# Mutating a minibinder against FliS

The target is the flagellar biosynthesis protein FliS from Hyphomicrobiales.

Target sequence: MYPRVANAAYRQANAAVAPTVALVRVYDELIVAMTQAVRAMEEGKHETCFARIQRVTTILRGLDCALDFERGGDIAERLHKVYNSYILQLHISYTRPDRVARYRRLMDGLRSLREAWVQVALEMRGG

Starting binder sequence: MLIEFIIGFIEIILKFLKILDSDDPEEAEKYIKELEDLLDKYGYNNPDARKLLKELKSEVEERKKKKKK

Modelled complex:
């Protein structure tokens, strides 16, 4: 195999791995903002809480808008439903008396998505 | 297909975050143009992305008016 062809294959695989790590960091940002929102909720800091929730929903909307349904197919459709469900549940849960517990469950869901992307990144390194 | 999906997905979201985190509205406007070019590069056909892009442009224009004041 010629070196140029081998180099192209390595560059393709490495490019996919590095961006996947960056996506995990986006999910870390979401989890940090959610943690800050819950803390503000518990402390009665309503303006801080609203700002953190807005950052979360804005990033989730960006993630949803970044989906390429033609290239992503079923994966993109599933992520679309997940992101829209999270945005809706963040709005609904805020009006509930058990909102802190509901937000903590939503945070657990984001951690699960983050771990799924970690596994994707690991599988791409192995390939 | 899957690799191209992941690369495009991540490039778009990272550019979007740069727009959100830019305090300078003229810098944010440059990132919006780059996001628009990126959507065109990948042949992106997500109608919600065009709606979000229009909203971002409007927000940045409002910030530019306030900064010039």
């Amino acid at each position: 195999m010629y070196p140029r062809v081998a180099n192209a294959a390595y560059r393709q695989a490495n490019a996919a791995v590095a961006p996947t790590v960056a996506l995990v960091r986006v999910y870390d940002e979401l989890i940090v903002a959610m943690t800050q929102a819950v803390r503000a909720m518990e402390e009665g800091k309503h303006e801080t809480c609203f700002a953190r929730i807005q950052r979360v929903t804005t990033i989730l909307r960006g993630l949803d808008c970044a989906l390429d349904f033609e290239r992503g197919g079923d994966i993109a459709e599933r992520l679309h439903k997940v992101y829209n469900s999270y945005i809706l549940q963040l709005h609904i849960s805020y009006t509930r008396p058990d909102r802190v517990a509901r937000y903590r469950r939503l945070m657990d869901g984001l951690r699960s998505l983050r771990e799924a992307w970690v596994q994707v990144a690991l599988e791409m390194r192995g390939g | 297909m899957l690799i191209e999906f992941i690369i495009g997905f991540i490039e778009i979201i990272l550019k979007f975050l740069k727009i959100l985190d830019s305090d300078d509205p003229e810098e944010a406007e440059k990132y919006i143009k780059e996001l628009e070019d990126l959507l065109d590069k990948y042949g992106y056909n997500n109608p919600d992305a065009r709606k979000l892009l229009k909203e971002l442009k409007s927000e940045v224009e409002e910030r530019k008016k306030k900064k010039k004041k």

All structures and binding changes described here are computed predictions, not measurements.

## Step 1: Phe9 to Leu and Leu52 to Gln

The variant with Phe9 to Leu and Leu52 to Gln shows reduced predicted binding. In the starting binder, Phe9 on helix 1 nestles among the target's Leu23, Leu63, Ala66, Leu67, Tyr83 and Trp117, while Leu52 on helix 3 rests against target Cys65. The variant cannot be placed reliably on FliS. Leucine may underfill the hydrophobic pocket, but either mutation could be responsible. The starting design remains the incumbent, the best so far.

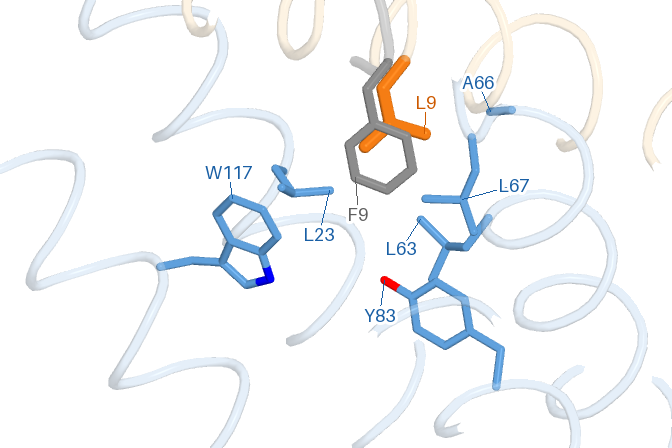
Phe9 to Leu, with the old side chain in gray, the new one in orange, and target residues including Leu63, Tyr83 and Trp117 in blue. In every panel, a dashed line is a polar contact in that particular model; the description keeps to bonds found in a majority of the models.

## Step 2: Leu17 to Met

Modelled in complex with FliS, the Leu17 to Met variant appears to be a stronger binder. Methionine keeps this helix 1 position's contacts with target Val26 and Ile59 and also reaches target Glu29. Its longer, flexible side chain probably covers more surface while staying nonpolar. Met17 is carried forward.

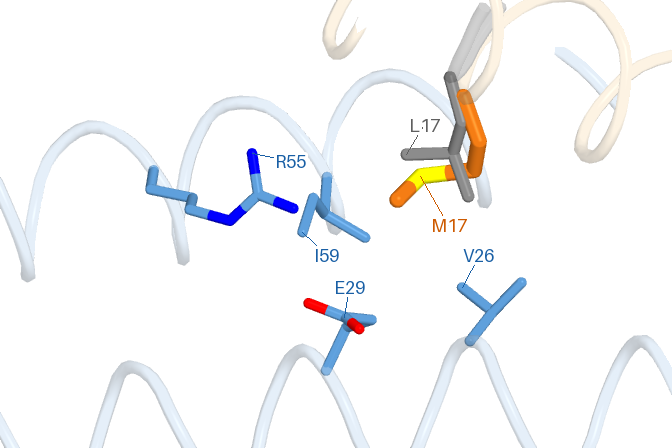
Leu17 to Met beside target Val26, Glu29, Arg55 and Ile59.

## Step 3: Phe5 to Gln and Phe9 to His

The Phe5 to Gln, Phe9 to His variant is one to drop: it is predicted to bind far worse. On helix 1, Phe5 lies across the target's Leu67, Asp68, Arg71, Gly72 and Ala76. Glutamine retains only the Arg71 contact and a backbone hydrogen bond with Gly72, and His9 finds no lasting partner. The binder shifts, drawing its Ile3 against target Trp117 and its Ile12 away from target Ala66. The phenyl rings together seem to hold the helix in place.

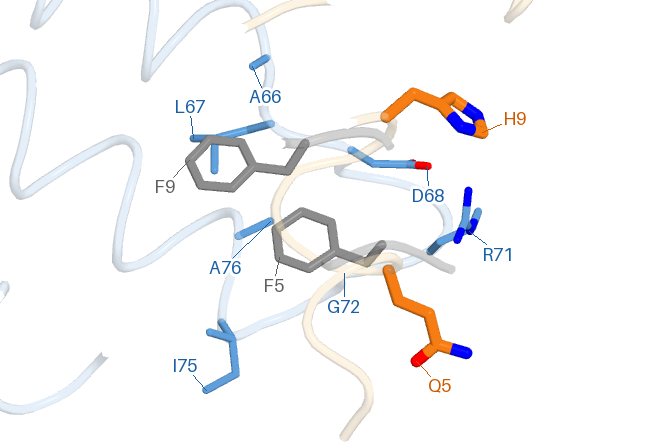
Phe5 to Gln and Phe9 to His, with target residues including Leu67, Arg71 and Gly72.

## Step 4: Phe9 to Tyr, Asp21 to Glu and Glu55 to Ile

With Phe9 to Tyr, Asp21 to Glu and Glu55 to Ile, the modelled interaction loses strength against the incumbent. Tyr9 stays in the pocket and hydrogen-bonds to target Tyr83 and the backbone of target Leu63. However, Asp21 on helix 1 gives up its salt bridge to target Arg55, as does Glu55 on helix 3 to target Arg61, and neither replacement makes steady contact. The lost charge pairs, the cost of burying a hydroxyl, or both may explain the result.

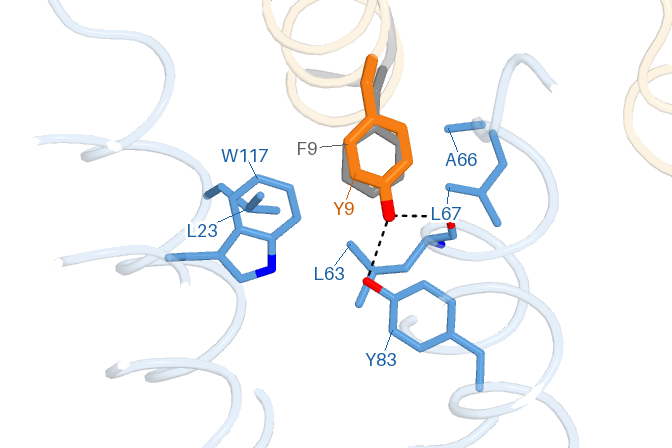
Phe9 to Tyr among target Leu23, Leu63, Tyr83 and Trp117.

## Step 5: Asp21 to Met and Tyr44 to Arg

With Asp21 to Met and Tyr44 to Arg on the binder, predicted affinity falls relative to the incumbent. Met21 trades the salt bridge with target Arg55 for simple contact with target Glu29. In a binder loop, Tyr44 lies along target Ala66, Leu67 and Asp68, hydrogen-bonding to the backbone at Ala66 and Asp68; arginine bonds to the Leu67 backbone instead and leaves Ala66. Either loss of polar contact could matter.

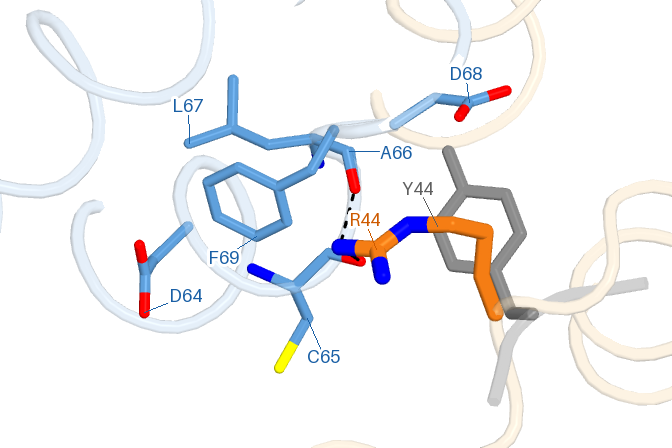
Tyr44 to Arg alongside the target stretch from Asp64 to Phe69.

## Step 6: Phe9 to Lys and Met17 to Tyr

The variant combining Phe9 to Lys with Met17 to Tyr shows greatly reduced binding in the prediction. No dependable bound arrangement emerges, so only the old contacts offer clues. Lysine would bring a charge into the hydrophobic pocket that holds Phe9, which is usually costly, and tyrosine may be too bulky beside target Val26 and Ile59.

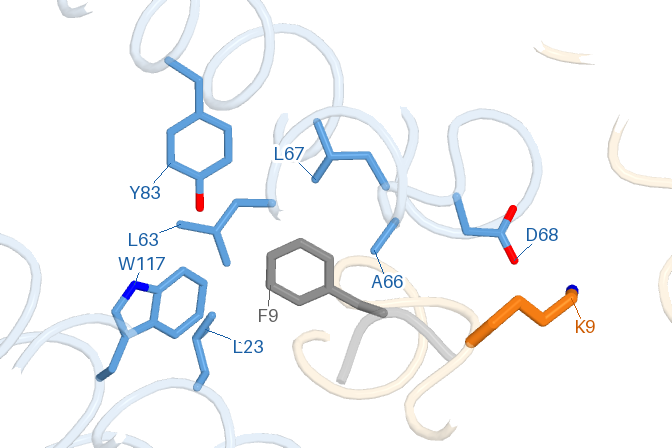
Phe9 to Lys with target residues including Leu23, Leu67, Tyr83 and Trp117.

## Step 7: Ile12 to Thr, Leu14 to Thr and Asp21 to Asn

The variant with Ile12 to Thr, Leu14 to Thr and Asp21 to Asn, modelled on the target, looks like a stronger binder. All three sit on helix 1. Thr12 preserves the contact with target Ala66, while Thr14 only grazes target Ala22, against which leucine was seated. Asn21 replaces the salt bridge with hydrogen bonds to both Arg55 and Glu29 of FliS. A neutral amide can donate and accept hydrogen bonds, which plausibly suits these oppositely charged neighbours, though its effect is not isolated. All three mutations join the incumbent.

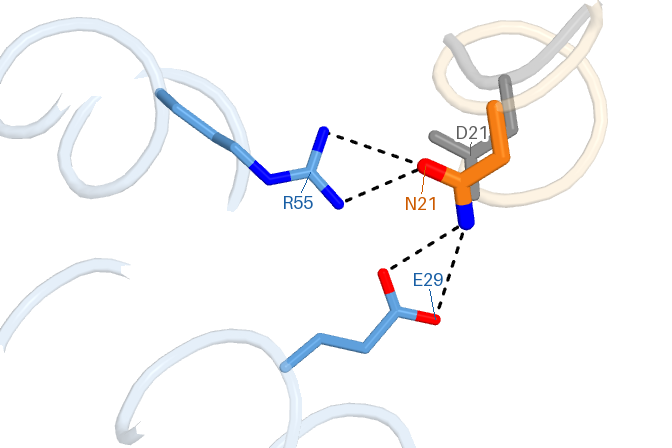
Asp21 to Asn with target Glu29 and Arg55.

## Step 8: Leu2 to Asn

Leu2 to Asn brings no real gain or loss in predicted binding. At the start of helix 1, a nonpolar contact with target Ile75 gives way to a hydrogen bond with the backbone of target Arg71. Binder Met1 also meets target Val120, while binder Ile6 leaves target Met124. These exchanges may roughly cancel, and Leu2 stays.

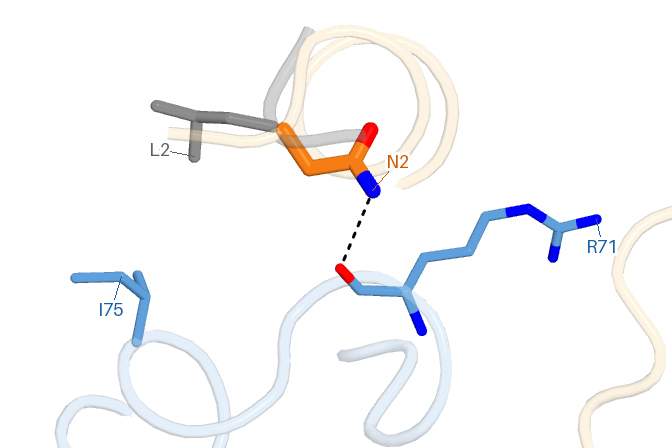
Leu2 to Asn near target Arg71 and Ile75.

## Step 9: Ile10 to Phe

The computed interaction of the Ile10 to Phe variant is weaker than the incumbent's. Ile10, on helix 1, fits against the target's Pro19, Thr20 and Leu23, whereas phenylalanine engages only Pro19. The large, flat ring apparently cannot follow this surface, so added hydrophobic bulk yields less contact.

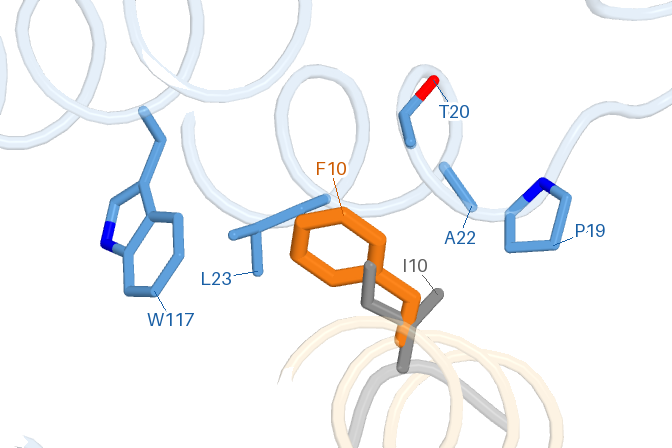
Ile10 to Phe near target Pro19, Thr20 and Leu23.

## Step 10: Phe9 to Ile and Tyr42 to Glu

The Phe9 to Ile, Tyr42 to Glu variant is discarded, with much poorer binding expected. Ile9 touches target Ala66 and Leu67 but misses Leu23, Leu63, Tyr83 and Trp117. On helix 2, Tyr42 only skims target Asp68 and Arg71, and glutamate makes no stable contact. The binder's Tyr44 also loses its hold on target Ala66 and Leu67. An underfilled pocket is a likely cause, although the change at position 42 may contribute.

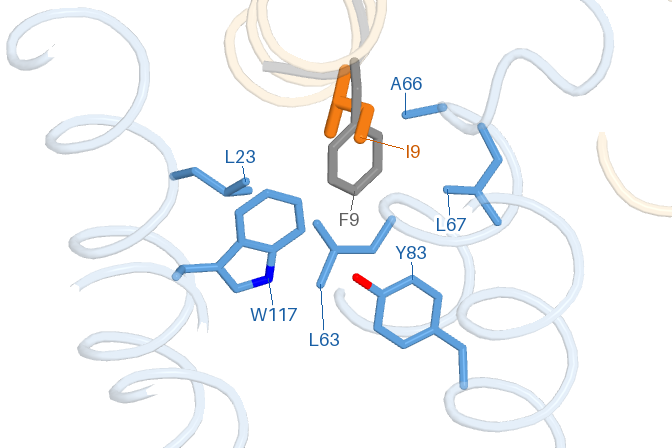
Phe9 to Ile with target Leu23, Leu63, Ala66, Leu67, Tyr83 and Trp117.

## Step 11: Ile10 to Leu

Ile10 to Leu lowers computed affinity relative to the incumbent. Leucine keeps the contacts with target Pro19 and Leu23 but, like phenylalanine, loses Thr20. Because leucine and isoleucine are the same size, the result points to shape: branching next to the backbone seems to suit this spot.

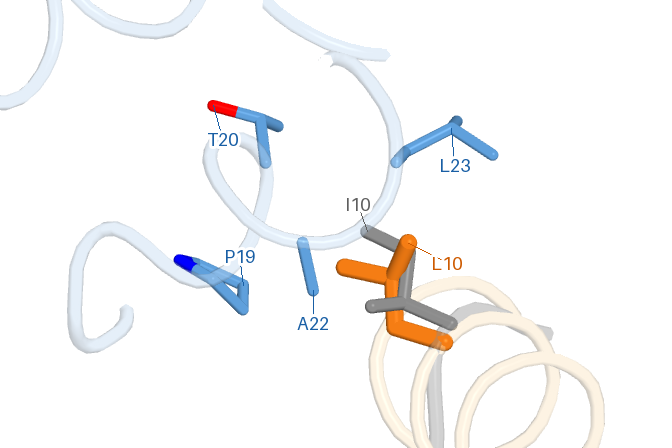
Ile10 to Leu beside target Pro19, Thr20, Ala22 and Leu23.

## Step 12: Phe5 to Asn and Met17 to Ile

The variant carrying Phe5 to Asn and Met17 to Ile shows sharply reduced predicted binding. Its position on FliS is too uncertain to read contacts from. A small, polar asparagine is unlikely to replace a ring that reaches from target Leu67 to Ala76 and Leu79, and isoleucine lacks methionine's length. Their separate effects are unknown.

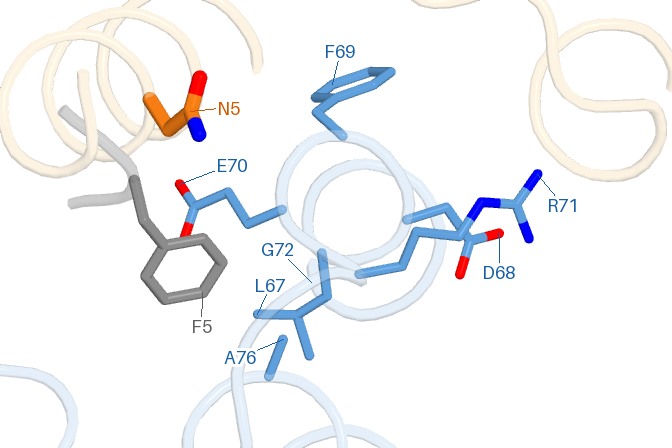
Phe5 to Asn with target residues including Leu67, Asp68, Arg71 and Ala76.

## Step 13: Ile3 to Gln and Met17 to Lys

In the modelled complex, Ile3 to Gln with Met17 to Lys seems to make a far weaker binder. Gln3, on helix 1, actually engages target Met124 more fully than isoleucine does. Lys17 forms a salt bridge with target Glu29 but abandons Val26 and Ile59, and binder Asn21 loses its hydrogen bond to that glutamate. The new charge pair probably cannot repay the interactions it displaces.

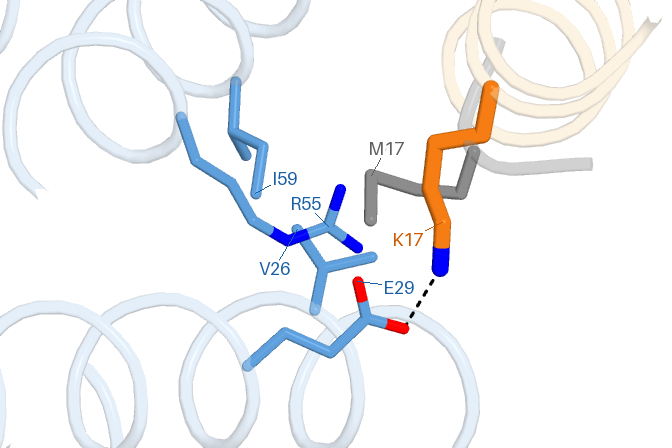
Met17 to Lys with target Val26, Glu29, Arg55 and Ile59.

## Step 14: Glu4 to Gln and Phe16 to Tyr

For Glu4 to Gln with Phe16 to Tyr, the prediction is essentially neither gain nor loss. Both lie on helix 1. Position 4 only brushes target Arg71, before and after. Tyr16 keeps the ring against target Thr58 and Gly62 and adds a hydrogen bond to the Thr58 backbone, which may merely replace one to water. Neither mutation is kept.

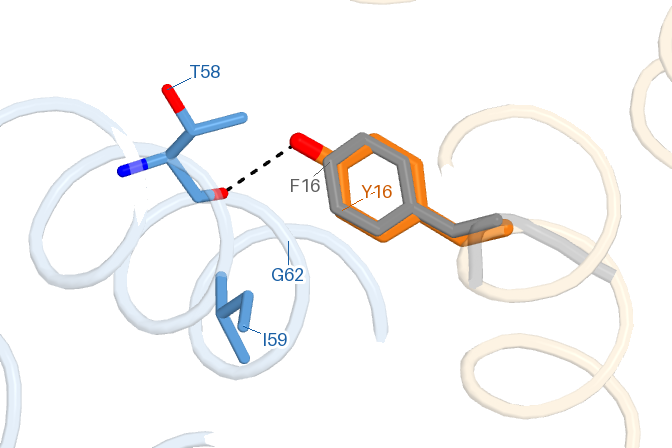
Phe16 to Tyr beside target Thr58, Ile59 and Gly62.

## Step 15: Phe9 to Tyr and Met17 to Arg

With Phe9 to Tyr and Met17 to Arg, the predicted interaction loses a great deal of strength against the incumbent. Tyr9 makes the same hydrogen bonds as in step 4, and binder Ile13 again moves from target Gly62 to Ala66. Arg17 pairs with target Glu29 and still touches Val26, but loses Ile59. As with lysine, charge seems poorly suited to position 17, though tyrosine may share the blame.

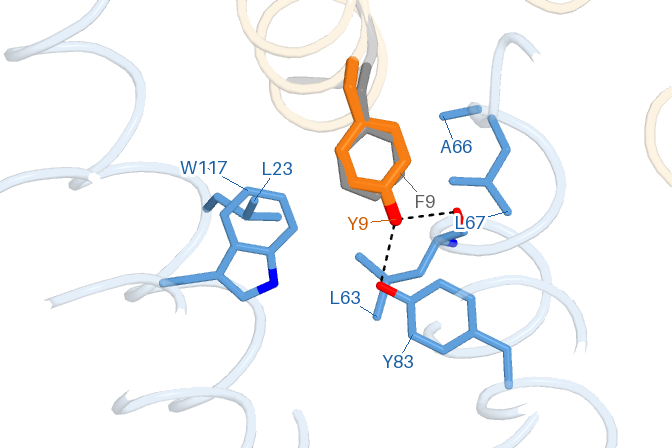
Phe9 to Tyr with target residues including Leu63, Ala66 and Tyr83.

## Step 16: Met1 to Ser and Tyr44 to Leu

With Met1 to Ser and Tyr44 to Leu, predicted affinity rises far above the incumbent's. The binder's first residue makes only glancing contact with target Arg71 in either form. Leu44 stays against target Ala66 and Asp68 but gives up tyrosine's contact with Leu67 and its hydrogen bond to the Ala66 backbone. Binder Ile6 also parts from target Met124. These contacts do not explain the large gain, and neither mutation can be credited alone. Both are carried forward.

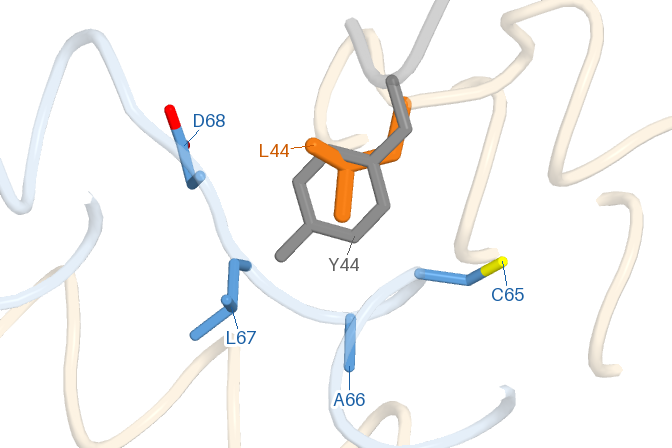
Tyr44 to Leu beside target Cys65, Ala66, Leu67 and Asp68.

## Step 17: Leu39 to Tyr and Ala49 to Ser

The Leu39 to Tyr, Ala49 to Ser variant is a keeper, predicted to bind better. Position 39 on helix 2 remains at the fringe of target Cys65, and position 49 on helix 3 still rests against it. Binder Ile6 regains target Met124, which may help, but the mutated sites reveal no clear cause. This variant becomes the incumbent.

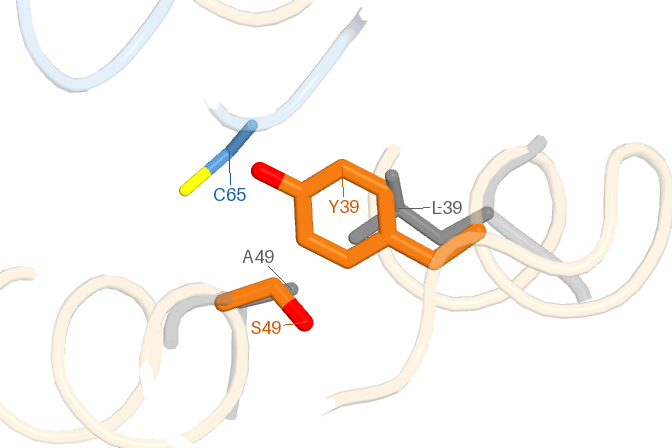
Ala49 to Ser and Leu39 to Tyr around target Cys65.

## Step 18: Leu2 to Ser

The Leu2 to Ser variant keeps about the incumbent's modelled binding strength. Serine loses the contact with target Ile75 and makes no lasting one in return. Together with step 8, this suggests that the contact contributes little. The incumbent is unchanged.

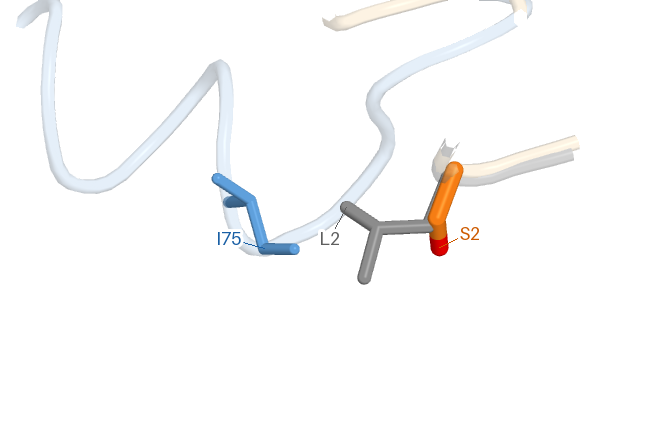
Leu2 to Ser near target Ile75.

## The resulting design

The best design is the one from step 17, predicted to bind far better than the start, with a confidently modelled interface. It carries Met1 to Ser, Ile12 to Thr, Leu14 to Thr, Leu17 to Met, Asp21 to Asn, Leu39 to Tyr, Tyr44 to Leu and Ala49 to Ser.

Final binder sequence: SLIEFIIGFIETITKFMKILNSDDPEEAEKYIKELEDLYDKYGLNNPDSRKLLKELKSEVEERKKKKKK

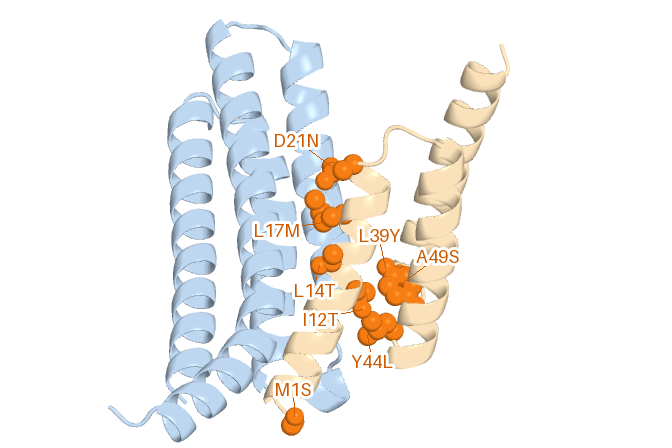
The final complex, with FliS in pale blue, the binder in pale orange, and side chains that differ from the start as orange spheres.

## What FliS wants from a binder

The predictions favor a largely hydrophobic face on binder helix 1. Phe9 fills the pocket lined by target Leu23, Leu63, Tyr83 and Trp117, and Phe5 covers the region around target Leu67 and Gly72. Every variant replacing either ring fares worse, though each carries more than one mutation. Single mutations give firmer evidence: isoleucine is preferred to leucine or phenylalanine at position 10, and methionine to leucine at position 17.

Around this core, the favored design has a neutral amide at position 21 between target Glu29 and Arg55, leucine at loop position 44, and a small side chain at position 49 against target Cys65, each adopted alongside other mutations. Position 16 appears to accept phenylalanine or tyrosine, and position 2 tolerates small polar residues.

The predictions argue against smaller, polar or charged replacements for Phe9, polar ones for Phe5, and positive charge at position 17. A new hydrogen bond or salt bridge is not enough reason to keep a mutation, especially when it comes at the expense of close nonpolar contact.